Target, a PRC-barrel domain-containing protein from a Halanaerobiaceae bacterium: MLPDDLIGKEVVDLLGKKLGLVKKENIIIEAGSGRVESIIINNDNNKYIIPCNGIRHIGSIVVLIDNAVNFRV

Starting binder, a nanobody (VHH): QVQLVESGGGLVQAGASLRLSCAASGSLDSADFSLEGWYRQAPGKQRELVAAIIDEDGSTNYADSVKGRFTISRDRAKNMVYLQMNSLKPEDTAVYYCNFIRLRGGSVNNSWGQGTQVTVSS

A model of the two together, with the target as the first chain:
């Protein structure tokens, strides 16, 4: 997946937790390829690192991920 | 506000089939995003995804443990979501919950049913 596939979309987990909109600065790029490696989001004093394989679906306005607790650091 | 009612649970032998139904009612206006599906919870365990449909494109998601055995489907006209469960195993024993996660105008509405018990004996 590419950064433009994610930017501006709301991150929501399988339990309905809304983590926030994806901004360009939230995206970690795999060196050399330009593909997304992970998304880093801060929400409610928690930091979440969501790898590409944690993404279940990319919709028109939503990025659906596995349960957010799985990505909390 | 959406209301969900599950039915079709019961006690069956290993290898049997069951079909769960979820009837949705209430404020079913168009959503910007909708995830409609089934979760299950066994005693002492966390609630886990079983199967879901993403309304936008009809794509499906299954837990690895049920792939090839369970099939999710829906009837939009009747506001029904179904889970066909084949080749049932004792480890499928749980309370099964219907769940709708809907995003509209930036707000998430997360609706759960009351659950239906599925018990699979060896």
């Amino acid at each position: 997946m590419l950064p433009d596939d994610l930017i501006g979309k709301e991150v929501v987990d399988l339990l309905g937790k809304k983590l926030g909109l994806v901004k360009k600065e939230n995206i970690i790029i795999e060196a050399g390829s330009g593909r997304v490696e992970s998304i880093i989001i801060n929400n409610d004093n928690n930091k979440y690192i969501i790898p590409c394989n944690g993404i279940r679906h990319i919709g028109s306005i939503v990025v659906l991920i596995d349960n957010a607790v799985n990505f909390r650091v | 506000q959406v209301q969900l009612v599950e039915s079709g649970g019961g006690l069956v032998q290993a290898g049997a089939s069951l079909r769960l139904s979820c009837a949705a009612s209430g404020s079913l206006d168009s959503a910007d995003f909708s995830l409609e599906g089934w979760y299950r919870q066994a005693p002492g365990k966390q609630r886990e995804l079983v199967a879901a449909i993403i309304d936008e494109d009809g794509s499906t998601n299954y837990a690895d443990s049920v792939k090839g055995r369970f099939t999710i489907s829906r009837d939009r006209a009747k506001n029904m979501v179904y889970l066909q469960m084949n080749s049932l195993k004792p480890e499928d024993t749980a309370v099964y919950y219907c769940n709708f996660i809907r995003l509209r105008g930036g707000s998430v509405n997360n609706s759960w049913g009351q659950g239906t018990q599925v018990t699979v004996s060896s």

The site combines a target loop running through Leu14, Leu15, Gly16 and Lys18 with a stretch from Arg56 to Leu64. The nanobody meets the first through CDR3 and framework residues Tyr39 and Leu49, and the second mainly through CDR1 and CDR2. Numbering is sequential along each chain and follows no antibody scheme.

All structures and binding effects here are computed predictions, with nothing measured. Each variant is compared with the template, meaning the best design up to that point. Every replacement is in the binder.

## Variant 1: I101M

Variant I101M is predicted to be affinity-enhancing. In CDR3, Ile101 lies against target Leu14, Leu15 and Gly16, and methionine keeps those partners. Elsewhere, binder Glu56 gains a hydrogen bond to target His57, and the backbone of binder Tyr62 gains one to target Arg56. An unbranched, flexible side chain may let the nanobody settle more comfortably on the leucine loop. I101M enters the template.

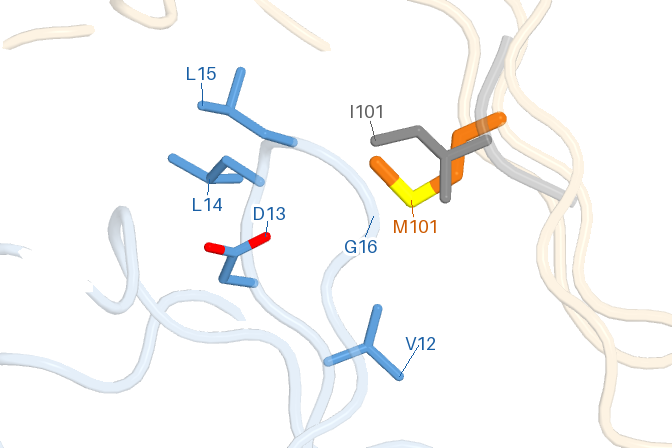
I101M beside target Leu14, Leu15 and Gly16, with the old side chain gray, the new one orange and target residues blue. Each close-up shows one of several predicted models, with close polar atoms joined by dashes; a bond that most other predictions lack is treated as absent in the text.

## Variant 2: D32E

Incorporating D32E is expected to leave affinity about the same. This CDR1 residue rests against target Ile61 as either aspartate or glutamate. The extra methylene preserves the charge and finds no new partner, so the template keeps Asp32.

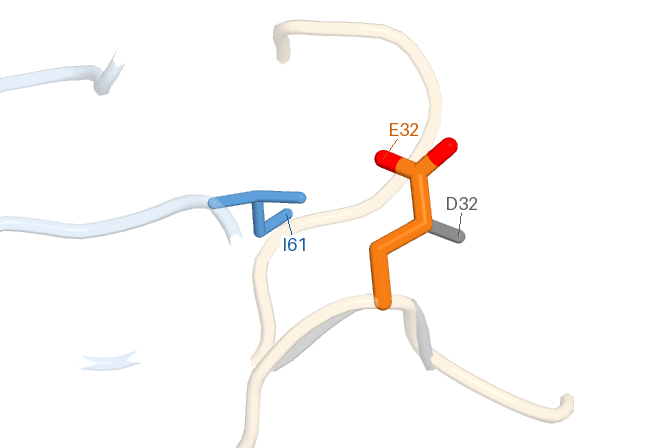
D32E next to target Ile61.

## Variant 3: D32S, F33Y, E56T

For the modelled complex, D32S with F33Y and E56T is a strongly affinity-reducing change. Ser32 still meets target Ile61. In CDR1, Phe33 covered target Val62 and Leu64, whereas Tyr33 leaves Leu64, touches Gly59 and hydrogen bonds to His57.

In CDR2, Thr56 gives up the hydrogen bonds that glutamate made to target His57 and Ser60. Binder Asp57 picks up a bond to His57, but binder Met101 loses target Leu15. Threonine's short reach is a plausible cause, though the three replacements cannot be separated.

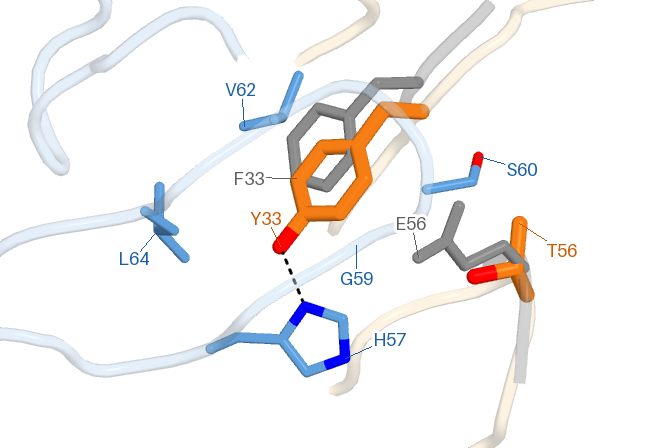
F33Y and E56T with target His57, Gly59, Ser60, Val62 and Leu64.

## Variant 4: N110D

Variant N110D is predicted to lower affinity sharply. Asn110 in CDR3 hydrogen bonds to the backbone of target Leu15, which aspartate only grazes. The likely reason is that an amide can donate a hydrogen to a backbone carbonyl and a carboxylate cannot. The damage also spreads: binder Met101 loses both target leucines in this loop, and binder Tyr62 loses its bond to target Arg56.

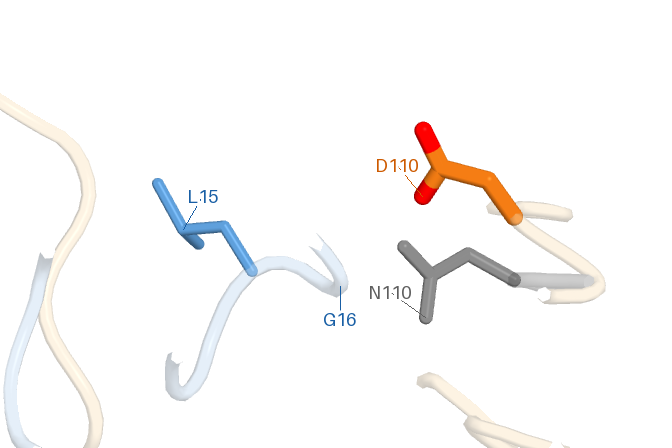
N110D near target Leu15 and Gly16.

## Variant 5: I54Y

Incorporating I54Y should reduce affinity, according to the model. Ile54 in CDR2 sits against target His57, and tyrosine reaches Leu64 as well. However, binder Tyr39 comes off target Leu15, and the hydrogen bonds from binder Glu56 to His57 and from binder Tyr62 to Arg56 disappear. The ring probably gains its local contact by shifting the rest of the nanobody.

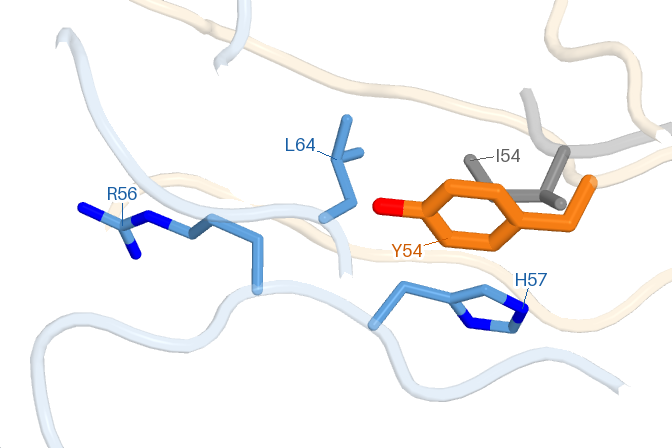
I54Y with target Arg56, His57 and Leu64.

## Variant 6: L35M, E36L, L103R

In the computed complex, L35M with E36L and L103R is an affinity-enhancing change. In CDR1, Met35 sits against target Leu64, which leucine only brushed. Position 36 stays clear of the target either way.

In CDR3, Leu103 made only glancing contact with target Lys18, Ile61 and Val62. Arginine lies along Ile61 and forms a salt bridge with target Glu10, a natural use of its long stem and charged tip. Binder Val108 also gains target Val12, while binder Glu56 loses its bond to His57. The gain belongs to the set, and all three replacements join I101M in the template.

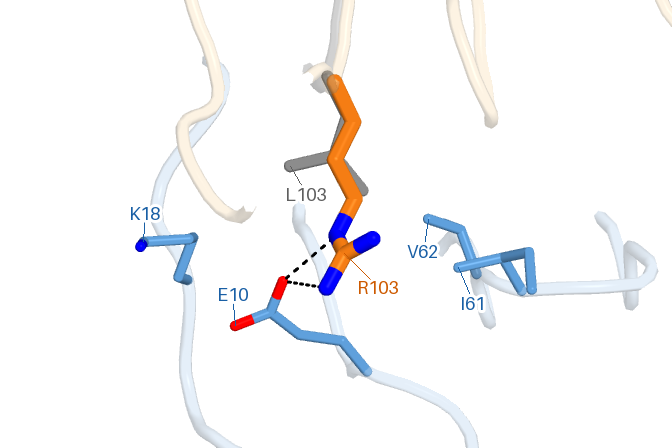
L103R among target Glu10, Lys18, Ile61 and Val62.

## Variant 7: E56D

Variant E56D is computed to be affinity-lowering. Glu56 touches target Gly59 and hydrogen bonds to both the side chain and backbone of Ser60. Aspartate trades all of this for a bond to His57. Since the charge is unchanged, reach appears to be what matters.

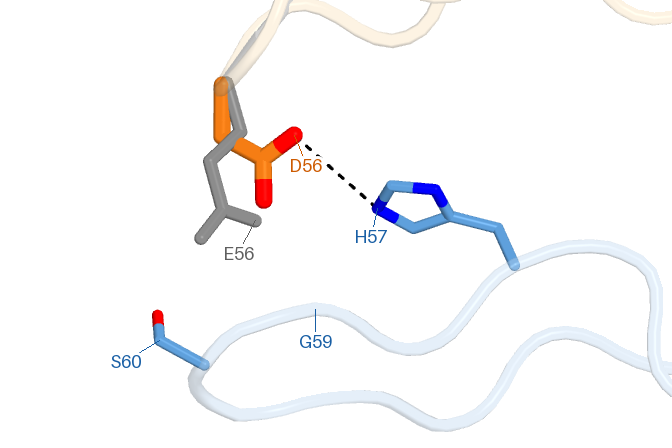
E56D beside target His57, Gly59 and Ser60.

## Variant 8: M35F, R103E, V108L

Incorporating M35F, R103E and V108L is predicted to cut affinity substantially. The model cannot place this variant reliably, so its new contacts are unknown. The replacements add bulk where Met35 met target Leu64 and where Val108 met target Val12, Gly16 and Lys18. They also swap the partner of target Glu10 for a like charge. Repulsion and crowding are both possible explanations.

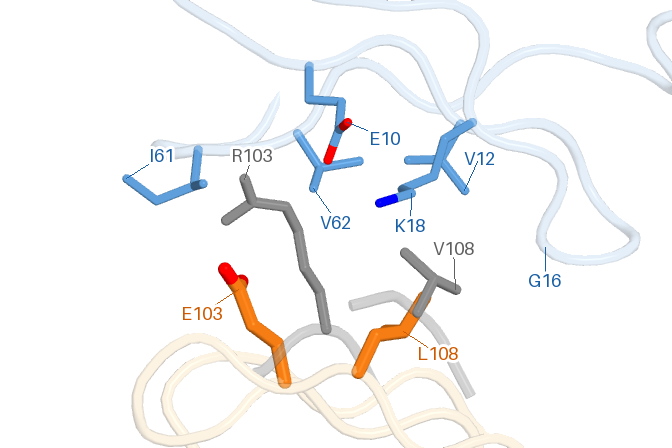
R103E and V108L laid onto the template's pose, near target Glu10, Val12, Gly16, Lys18 and Ile61.

## Variant 9: F33Y, I54M, N61E

F33Y with I54M and N61E is a strongly affinity-reducing change in the prediction, and the binding mode is uncertain. In the template, Phe33 covers target Val62 and Leu64, Ile54 meets His57, and Asn61 in CDR2 lies against Arg56. A glutamate near that arginine looks attractive on paper, but any benefit does not rescue this combination. F33Y has now appeared in two poor variants, neither of which isolates it.

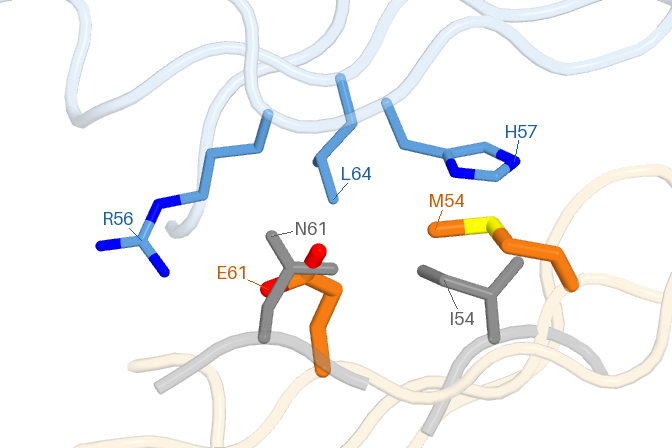
N61E and I54M with target Arg56, His57 and Leu64.

## Variant 10: D55L

Variant D55L is predicted to be roughly affinity-preserving. Neither aspartate nor leucine at this CDR2 position engages the target consistently, which probably explains why such a large chemical change matters so little. The template keeps Asp55.

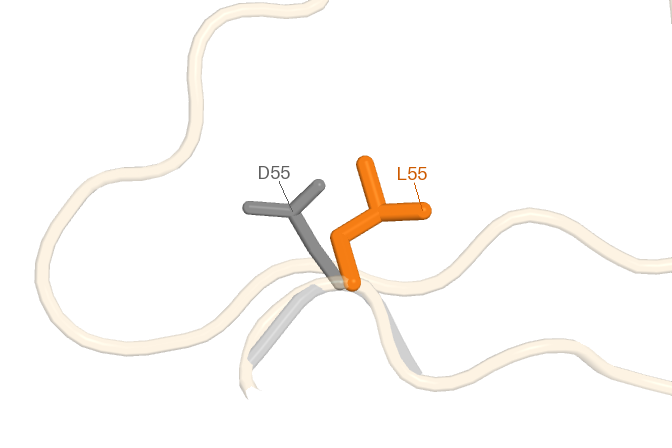
D55L, with no target residue close enough to be drawn.

## Variant 11: S30G, M101I, R103L

Incorporating S30G, M101I and R103L is expected to reduce affinity greatly. Position 30 in CDR1 is off the interface before and after, and the other two replacements restore starting residues. Ile101 holds target Leu15 and Gly16 but loses Leu14, while Leu103 touches Glu10 with no charge to pair with it.

Binder Phe33 also loses target Leu64 and binder Val108 loses Val12, although binder Trp112 gains Leu15. This fits the earlier gains, but added flexibility from Gly30 could contribute too.

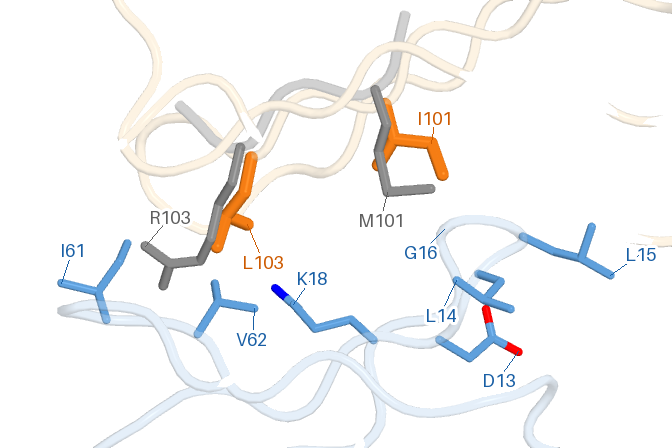
M101I and R103L with target Leu14, Leu15, Gly16, Lys18, Ile61 and Val62.

## Variant 12: G106V

For the modelled complex, G106V is a strongly affinity-reducing change. This CDR3 residue hydrogen bonds through its backbone to target Lys18 in both versions, so the contacts do not explain the drop. The loop may need a backbone shape that is easy for glycine and strained for a beta-branched residue.

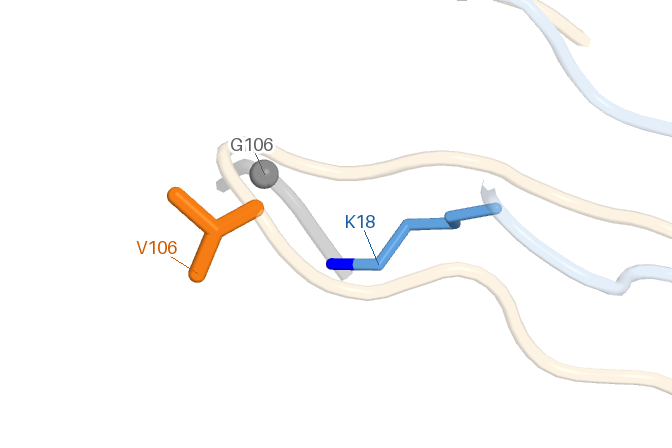
G106V next to target Lys18.

## Variant 13: D32L

Variant D32L is predicted to be affinity-lowering. Leucine touches target Ile61 just as aspartate does, leaving no obvious cause in the contacts. With glutamate tolerated, the position may prefer an acidic or polar side chain despite its hydrophobic neighbor.

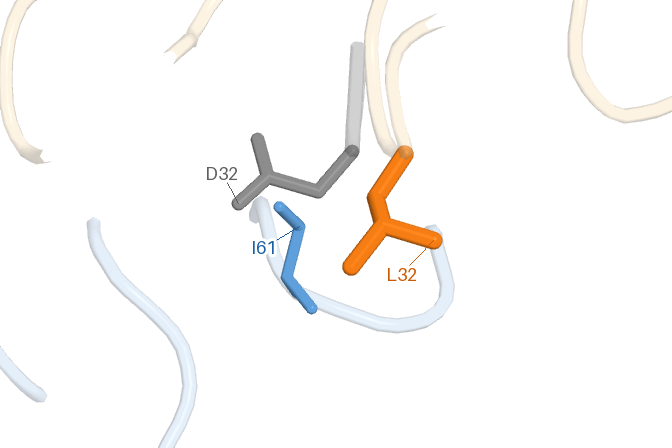
D32L beside target Ile61.

## Variant 14: E56Y, D57A, G106T

Incorporating E56Y, D57A and G106T is computed to weaken binding markedly, and no dependable pose emerges. Binder Asp57 only skimmed target His57. The likelier problems are removing the glutamate that bonded to target Ser60 and putting another beta-branched residue at position 106, beside target Lys18. Both positions have already proved sensitive to single replacements.

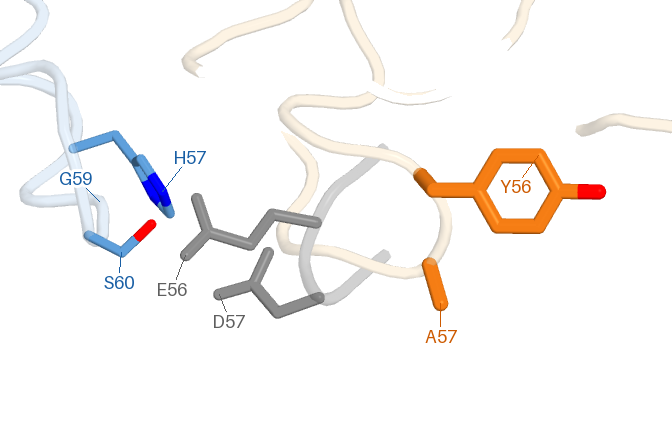
E56Y and D57A laid onto the template's pose, near target His57, Gly59 and Ser60.

## Variant 15: I54R, R103S, S107D

I54R with R103S and S107D is predicted to be a strongly affinity-reducing change, again with an unresolved binding mode. Arg54 introduces a long, charged side chain where isoleucine met target His57. Ser103 cannot form the salt bridge to target Glu10. Asp107 in CDR3 replaces a serine that brushed target Lys18, and any attraction to that lysine seems insufficient to compensate.

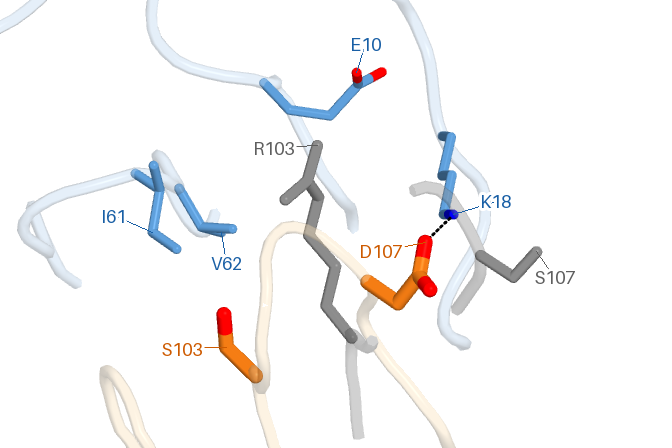
R103S and S107D with target Glu10, Lys18, Ile61 and Val62.

## Variant 16: F33I, S59I, R103Y

The variant carrying F33I, S59I and R103Y is modelled as strongly affinity-lowering. Ile33 keeps target Val62 and Leu64 and adds His57, while Ile59 in CDR2 loses serine's faint contact with His57. Tyr103 spreads over target Val12, Ile61 and Val62, but offers Glu10 a hydrogen bond in place of the salt bridge.

Binder Met35 gains target Leu14, and binder Ile54 gains Leu64. Meanwhile, framework Tyr39 and Leu49 both leave Leu14, with Tyr39 bonding to target Asn67. The nanobody appears to shift, and its new contacts apparently do not repay the lost ones.

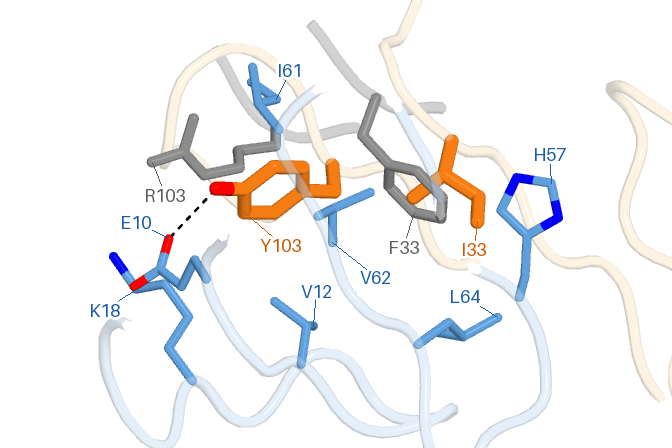
R103Y and F33I among target Glu10, Val12, His57, Ile61, Val62 and Leu64.

## Variant 17: R103F

Incorporating R103F is predicted to reduce affinity sharply. The ring turns to target Val12, Val62 and Leu64, abandoning Ile61 and the salt bridge with Glu10. Binder Glu56 also loses target Gly59. As a single replacement, this is the cleanest evidence that arginine matters here, probably because hydrophobic contact cannot substitute for its charge pairing.

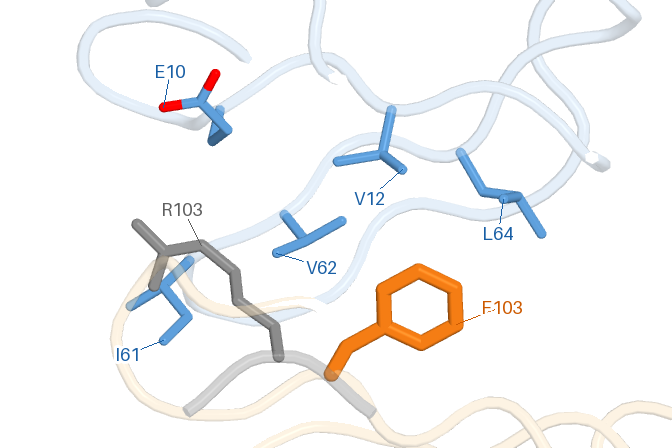
R103F with target Glu10, Val12, Ile61, Val62 and Leu64.

## The resulting design

The best design overall is variant 6, carrying L35M, E36L, I101M and L103R: QVQLVESGGGLVQAGASLRLSCAASGSLDSADFSMLGWYRQAPGKQRELVAAIIDEDGSTNYADSVKGRFTISRDRAKNMVYLQMNSLKPEDTAVYYCNFMRRRGGSVNNSWGQGTQVTVSS

It is predicted to bind far better than the starting nanobody, with moderate confidence in the modelled interface.

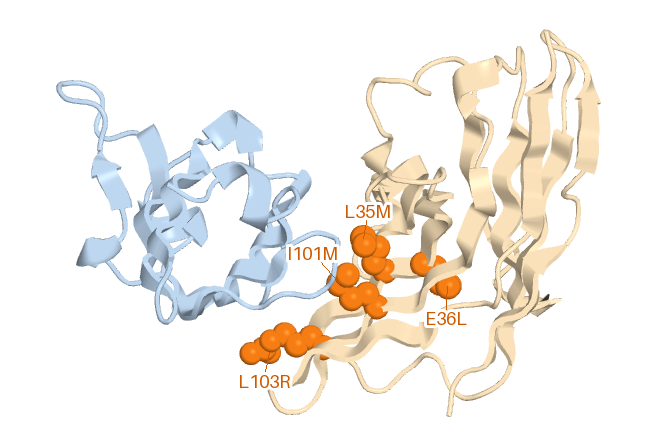
The whole final complex, with the target pale blue, the binder pale orange and side chains that differ from the start shown as orange spheres.

## What this target wants

Around target Leu14 to Lys18, the predictions favor flexible, hydrophobic Met101 and the hydrogen bond donor Asn110, with glycine kept at 106. Val108 and framework Tyr39 and Leu49 support this side, although none is tested alone.

Across the rest of the site, they favor Arg103 for target Glu10, the full length of Glu56 for target Ser60, and compact Ile54 against target His57. Phe33 and Met35 provide hydrophobic cover for the Val62 and Leu64 patch, on evidence from combined replacements only. Position 32 accepts either acid, and position 55 tolerates leucine.

The predictions argue against aspartate at 56 or 110, valine at 106, leucine at 32, and aromatic rings at 54 or 103. Extra hydrophobic contact is a poor trade in these models when it displaces a well-placed hydrogen bond or salt bridge.